The surface this binder covered lies on UPF0102 protein FBZ88_12322 from Nitrospirillum. It takes in one side of a helix, the strand beside it, nearby loops and the C-terminal tail, mixing small hydrophobic side chains with charged ones. The binder was a nanobody, numbered here straight along its chain, as is the target. None of these binders was made or assayed, so every structure and binding effect is a prediction.

The target sequence: MTRSERLARKTQKGRSGERLGRWAEAWCRLALRLKGYRVLASRCRTPAGEIDIVAARGDLLVIVEVKARPTEDLGHLAASLAQWRRLERAAGLYVAARPRLARHAVRFDLMIVRPRRWPLHRPDAWRPS

The starting nanobody: QVKLEESGGGSVQTGGSLRLTCAASGRLSGSLPMGWFRQAPGKEREFVSGIGYFGGPFGYADSVKGRFTISRDNAKNTVDLQMNSLKPEDTAIYYCAARWSSSDPYSPSSYRYWGQGTQVTVSS

Computed backbone of the complex, before any changes:
């Protein structure tokens, strides 16, 4: 396998994962709205990284990480500590630009989307110690 | 259940400084906006300062601006109020509070969890 063929395969896999991720995020936004959350942003870029979904319900701000699984394997659902700390930094930058959100309580949620299944929503999936 | 404990109160002369510390413990203690309130004898409890989850202050009472600084240490799970250039009118019981409600963050009624308070006395 040539270097070009390896790069092409990685690019094609990246595009397929991106389409699955966009569909999964849309599904998650619908699920959140049905639970009474207001979606404030999606695919929100910050200098510290991208936040998949920012939502609110009352004075609760929810930072959602979306994991799209191409299979039904649930063995690796947990995000790493490094991923959560990156997301926390990104959320901090998001809030710093929006003073009205400084007073909100903050919760970090995980949502998992699998083929032909309703999103799995794990509220309070991670807390900074 | 969030538990709050204030410390650092005491007596000081006009112009002096004190540092109050609020130690928070319990579920969600590190994820709540926090505030300092005070109550002088014969007066209602009033807002002093507030700080967000990510460490940004969201307000200071006009009477304390420039003299008081609120800060947060997530590693220690504490919120501090540094009080400089103290005046006799700063004499009060100081309360730490944690917010849970979506209502007015400057009103005591918006805060669900309260410490027992610490006395600050500023003599002339």
């Amino acid at each position: 396998m040539t270097r070009s063929e390896r790069l092409a395969r990685k690019t094609q896999k990246g595009r397929s994962g991106e389409r699955l991720g966009r569909w999964a995020e849309a599904w998650c936004r619908l699920a959140l709205r049905l639970k009474g959350y207001r979606v404030l942003a999606s695919r929100c870029r910050t200098p510290a990284g991208e936040i998949d979904i920012v939502a609110a319900r009352g004075d609760l701000l929810v930072i959602v990480e979306v994991k799209a699984r191409p299979t039904e394997d649930l063995g690796h659902l947990a995000a790493s500590l490094a991923q959560w700390r990156r997301l926390e930094r990104a959320a901090g930058l998001y809030v710093a630009a929006r003073p009205r959100l400084a007073r909100h309580a903050v919760r970090f949620d995980l949502m998992i989307v699998r083929p032909r299944r309703w999103p799995l929503h794990r509220p309070d999936a991670w807390r900074p110690s | 259940q969030v538990k709050l404990e204030e410390s650092g109160g005491g007596s000081v002369q006009t112009g002096g400084s004190l540092r109050l510390t609020c130690a928070a413990s319990g579920r969600l203690s590190g994820s709540l906006p926090m505030g300092w309130f005070r109550q002088a004898p014969g007066k209602e409890r009033e807002f002093v300062s507030g700080i967000g989850y990510f460490g940004g202050p969201f307000g200071y009472a006009d009477s304390v601006k420039g003299r008081f600084t609120i800060s947060r240490d997530n590693a220690k799970n504490t919120v501090d109020l540094q009080m400089n250039s103290l005046k006799p009118e700063d004499t009060a019981i100081y309360y730490c509070a944690a917010r849970w409600s979506s209502s007015d963050p400057y009103s005591p009624s918006s805060y669900r969890y309260w410490g027992q308070g610490t006395q600050v006395t500023v003599s002339s």

In the starting model, the binder's CDR1 made a backbone hydrogen bond from S31 to target V106, CDR2 lay across the helix and strand, and CDR3 reached target D59 and R103. Each variant was built on the best design so far, the baseline, and compared with it.

With L28->I in CDR1, the binder was predicted to match the baseline. Leucine had rested against target R127, whereas isoleucine only grazed it. That contact apparently mattered little, and the mutation was set aside.

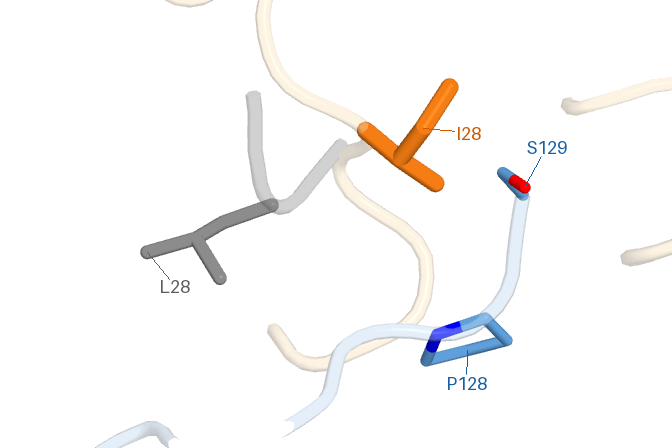
L28->I near target P128 and S129, with the old binder laid onto the new pose and, as in all close-ups, the old side chain gray, the new one orange and the target blue. Each close-up shows one of several predicted models, with close polar atoms joined by dashes; some don't hold up in repeat predictions, and the text doesn't count them.

Y53->E in CDR2 came out as a large downgrade to predicted binding. The tyrosine had hydrogen-bonded to target E88 while lying against V106, F108 and P128, and the variant could not be placed reliably. Glutamate probably failed twice over, removing the ring from a hydrophobic patch and bringing a negative charge toward E88.

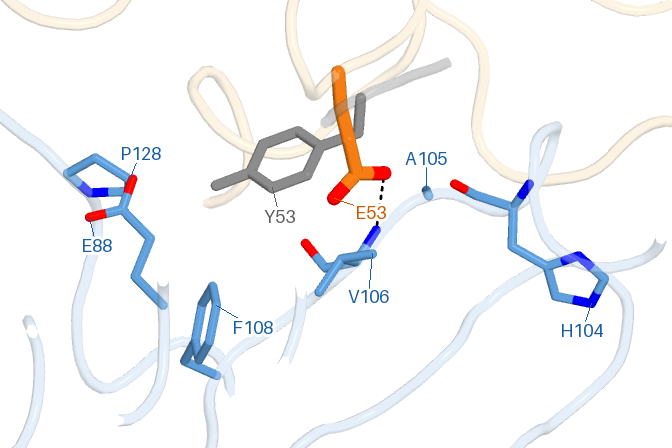
Y53->E with target E88, V106, F108 and P128.

For R27->Y in CDR1, the computed call was weaker binding. The arginine had leaned on target R127 despite their shared positive charge. Removing that repulsion might seem helpful, but the tyrosine variant had no dependable pose, and the contacts did not explain the loss.

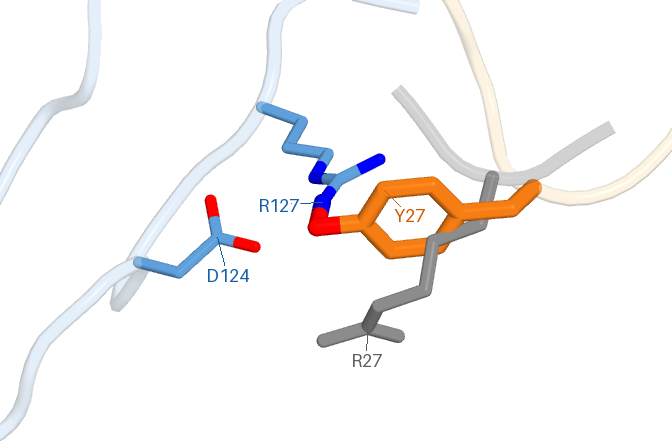
R27->Y with target D124 and R127.

With F54->M in CDR2, the binder was expected to underperform the baseline. Phenylalanine had covered target A91, G92 and V95 on the helix and V106 on the strand. The variant's pose was uncertain, but a flat, rigid ring plausibly suits these small residues better than a flexible chain does.

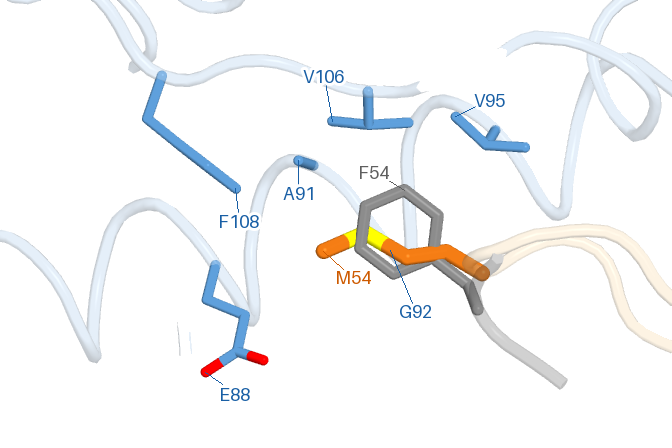
F54->M with target A91, G92, V95 and V106.

R99->E in CDR3 was a step down in modelled binding. Arginine had formed a salt bridge with target D59 and a hydrogen bond to the backbone of target R103. No trustworthy pose emerged for glutamate, which cannot donate that bond and would likely repel D59, whatever it might gain from R103's positive charge.

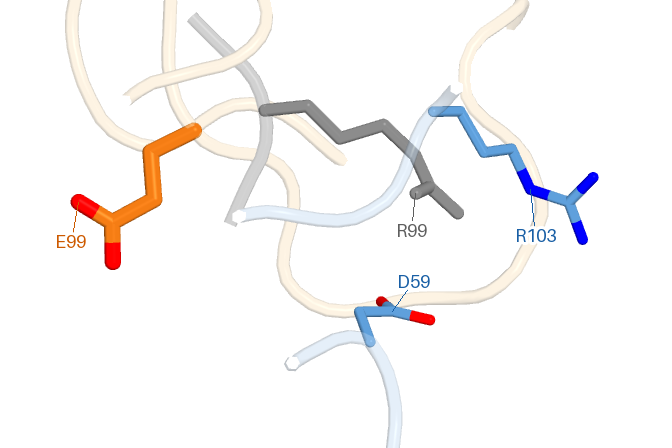
R99->E with target D59 and R103.

For Y53->F, the prediction was weaker binding, and the pose was again uncertain. Phenylalanine keeps the ring but lacks the hydroxyl that bonded to target E88. Together with the larger loss for glutamate, this suggested that both ring and hydroxyl contributed. The starting design remained the baseline.

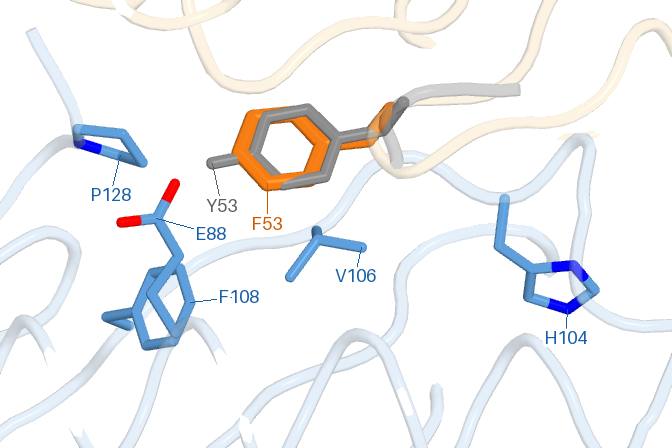
Y53->F with target E88, V106, F108 and P128.

With G56->N in CDR2, the binder was predicted to outbind the baseline. Glycine had only brushed target A102, while asparagine also came lightly against V95 and A96. It may have filled a little space at the edge of the site, though such faint contacts are a thin explanation. This variant became the baseline.

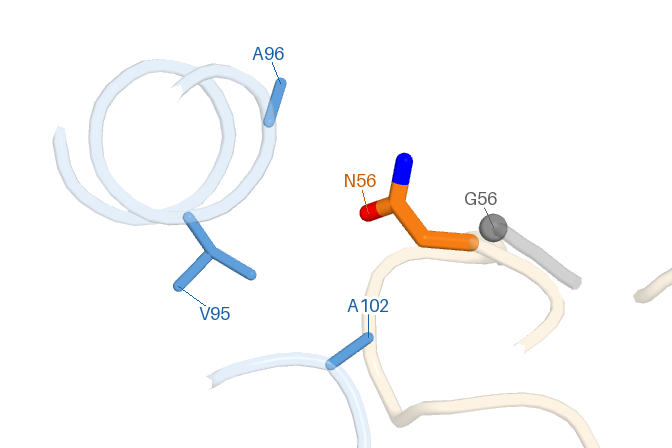
G56->N with target V95, A96 and A102.

P33->R in CDR1 was a large downgrade to computed binding. Proline had nestled against target R103, H104 and A105, and the arginine variant found no reliable placement. A long, positive side chain probably had too little room there, and would also have sat near the charge of R103.

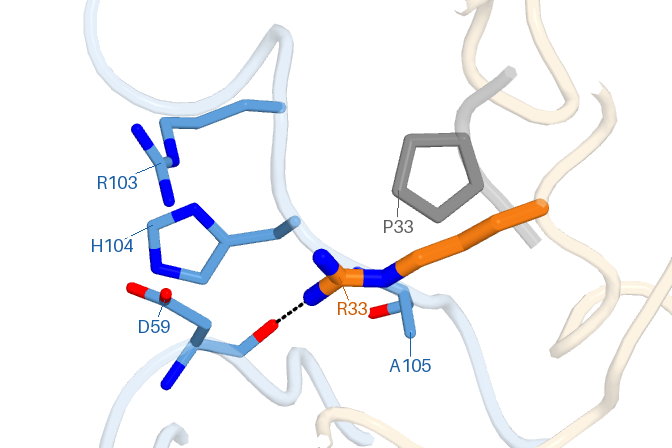
P33->R with target D59, R103, H104 and A105.

For W100->L in CDR3, predicted binding was essentially unchanged. Neither side chain kept a steady contact with the target, which fitted the neutral result. The baseline kept its tryptophan.

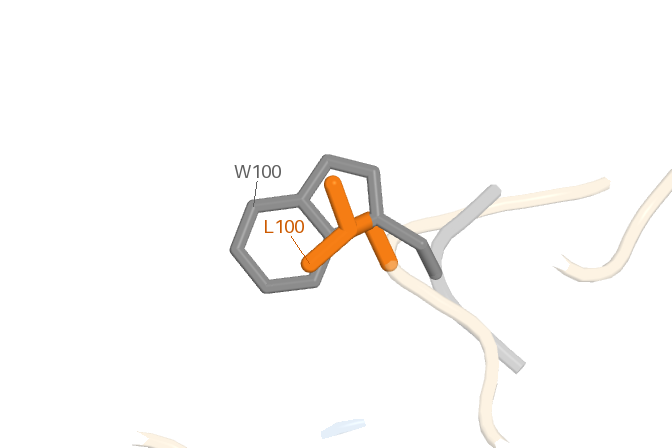
W100->L, with no target residue close enough to be drawn.

With F58->L/W100->L/S103->G, the binder was expected to roughly match the baseline. In CDR2, leucine 58 lay against target A102 and R103 just as phenylalanine had. In CDR3, position 100 stayed off the target, and position 103 traded a faint touch on target D59 for one on target R103. Binder N56 settled onto A102, while binder P33 lost its contact with R103. The set was not kept.

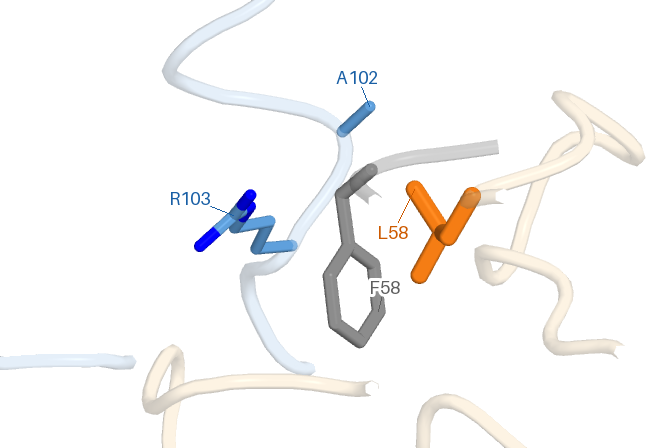
F58->L with target A102 and R103.

S103->G alone was a neutral mutation for modelled binding. Serine and glycine both only skimmed target D59, so the hydroxyl seemed to add little. The baseline stood.

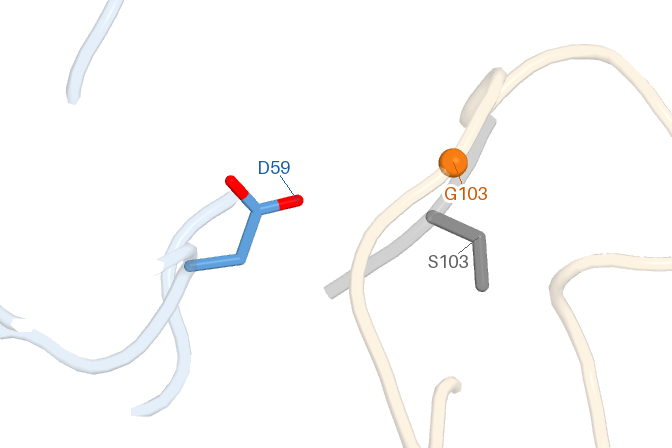
S103->G with target D59.

For L28->S/F58->L/S103->G, the computed call was improved binding. Binder L28 had been only loosely near target D124 and R127, whereas S28 made a backbone hydrogen bond to R127. Binder G103 made another to target R103, and L58 stayed on target A102 but left R103. Elsewhere, binder N74 met target P128, and the salt bridge from binder R99 to D59 was lost.

Smaller side chains may have let the loops approach closely enough for backbone bonding. L28->S was the newcomer among these mutations, but it was never tried alone and could not be given the credit. All three went into the baseline.

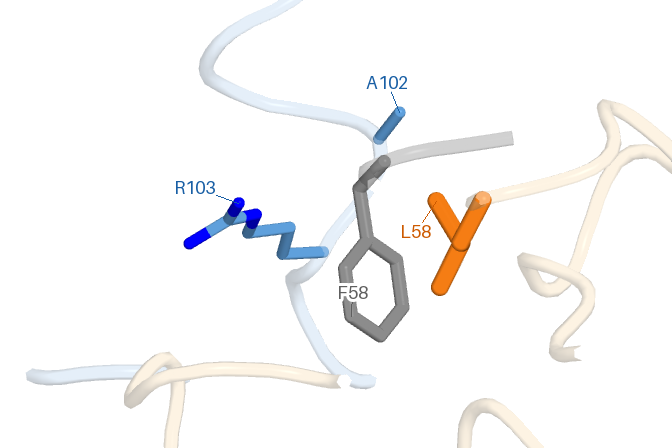
F58->L, one of this variant's mutations, with target A102 and R103.

With P105->G in CDR3, the binder was predicted to fall short of the baseline. Proline had rested on target R103, and glycine held no lasting contact. Binder Y53 also lost its packing against E88, and L58 its contact with A102, although framework A75 reached target P128 and S129 and the R99 salt bridge returned. Replacing a rigid residue with the most flexible one may have loosened the loop, so proline stayed.

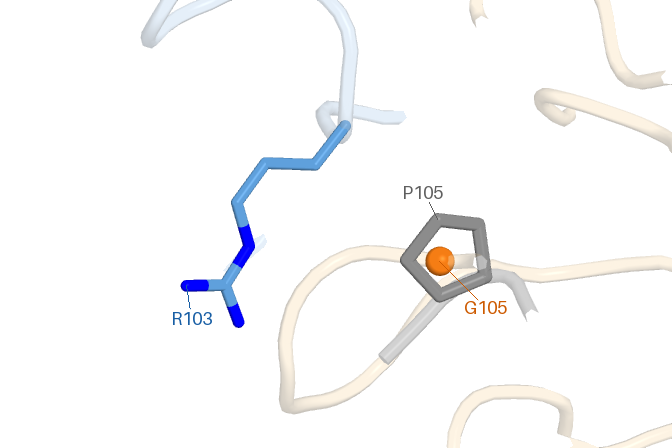
P105->G with target R103.

Y111->W in CDR3 was an upgrade to predicted binding and was carried forward. Neither ring touched the target consistently. Binder A75 gained target P128 and S129, the R99 salt bridge re-formed, and binder P105 slipped off target R103. The same gains had appeared in the weaker P105->G variant, so they could hardly explain this result. The larger ring may have acted indirectly, by supporting the loop.

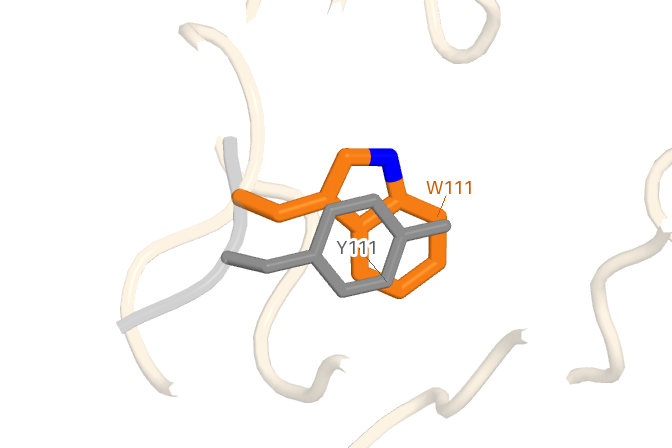
Y111->W, with no target residue close enough to be drawn.

For F54->Y, the prediction was much weaker binding. Tyrosine kept the contacts with target A91, G92, V95 and V106, exchanged F108 for E88, and even hydrogen-bonded to the E88 backbone. However, binder S28 lost its bond to R127, Y53 its packing against E88, and N74 its contact with P128. Making room for the hydroxyl probably shifted the binder at a cost the new bond could not repay. Phenylalanine stayed.

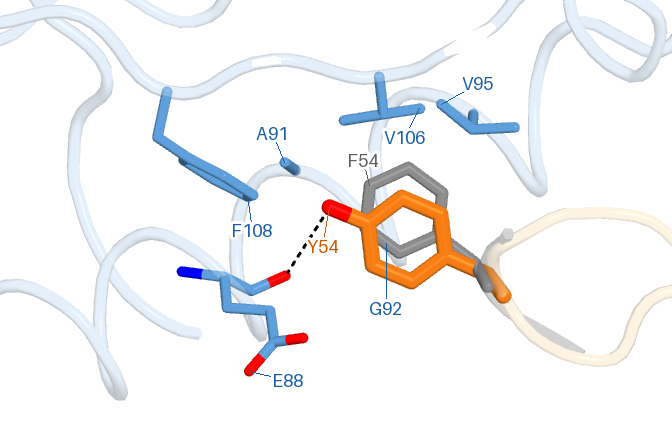
F54->Y with target E88, A91, G92, V95, V106 and F108.

With W100->L on the current baseline, the binder was predicted to bind better. Unlike in the earlier attempts, position 100 now lay against target R103, as either tryptophan or leucine. With leucine, binder L58 and P105 regained R103 and binder S29 hydrogen-bonded to target R107, while F54 lost F108. The smaller side chain may have let its neighbors close in around R103. A once-neutral mutation had helped in a changed setting, and it was kept.

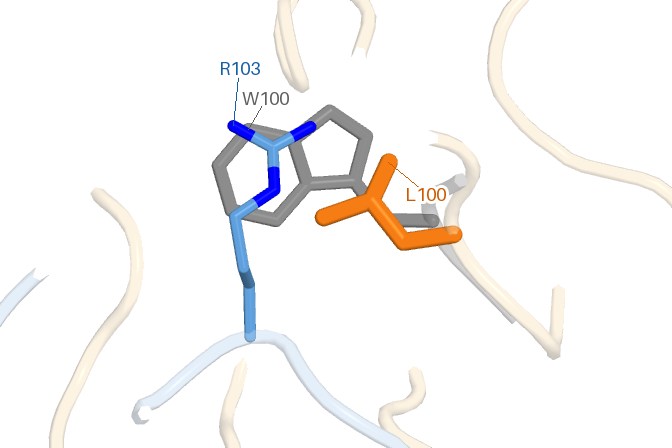
W100->L with target R103.

That variant was the best overall. It carried L28->S/G56->N/F58->L/W100->L/S103->G/Y111->W, had a confidently modelled interface, and was predicted to bind far better than the start.

The final sequence: QVKLEESGGGSVQTGGSLRLTCAASGRSSGSLPMGWFRQAPGKEREFVSGIGYFGNPLGYADSVKGRFTISRDNAKNTVDLQMNSLKPEDTAIYYCAARLSSGDPYSPSSWRYWGQGTQVTVSS

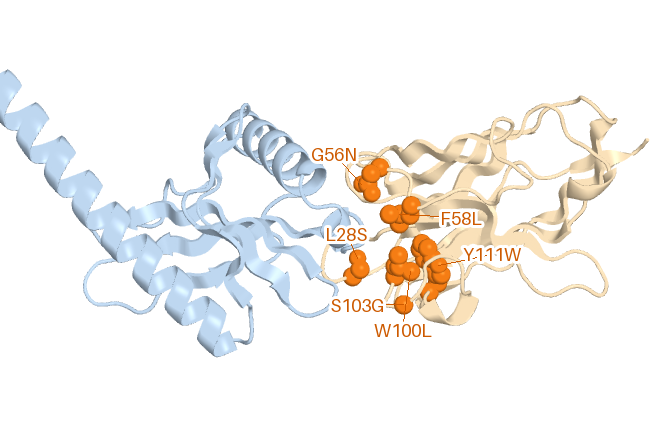
The whole final complex, with the target pale blue, the binder pale orange and side chains that differ from the start as orange spheres.

Against this target, the predictions favored an aromatic pair in the binder's CDR2. Position 53 needed tyrosine, with its ring on target V106 and F108 and its hydroxyl at E88. Position 54 did best with plain phenylalanine over target A91, G92, V95 and V106. Around target A102 and R103, the best model used modest side chains: P33, N56, L58, L100 and P105. Backbone hydrogen bonds completed the fit, from binder S101 and G103 to target R103, from S31 to V106 and from S28 to R127, joined by S29's bond to R107. Away from the interface, tryptophan was preferred to tyrosine at binder position 111.

The predictions argued against acids at binder positions 53 and 99, a bulky positive residue at 33, glycine at 105 and tyrosine at 27. Above all, they favored leaving the aromatic pair alone, since even removing a hydroxyl at 53 or adding one at 54 weakened computed binding.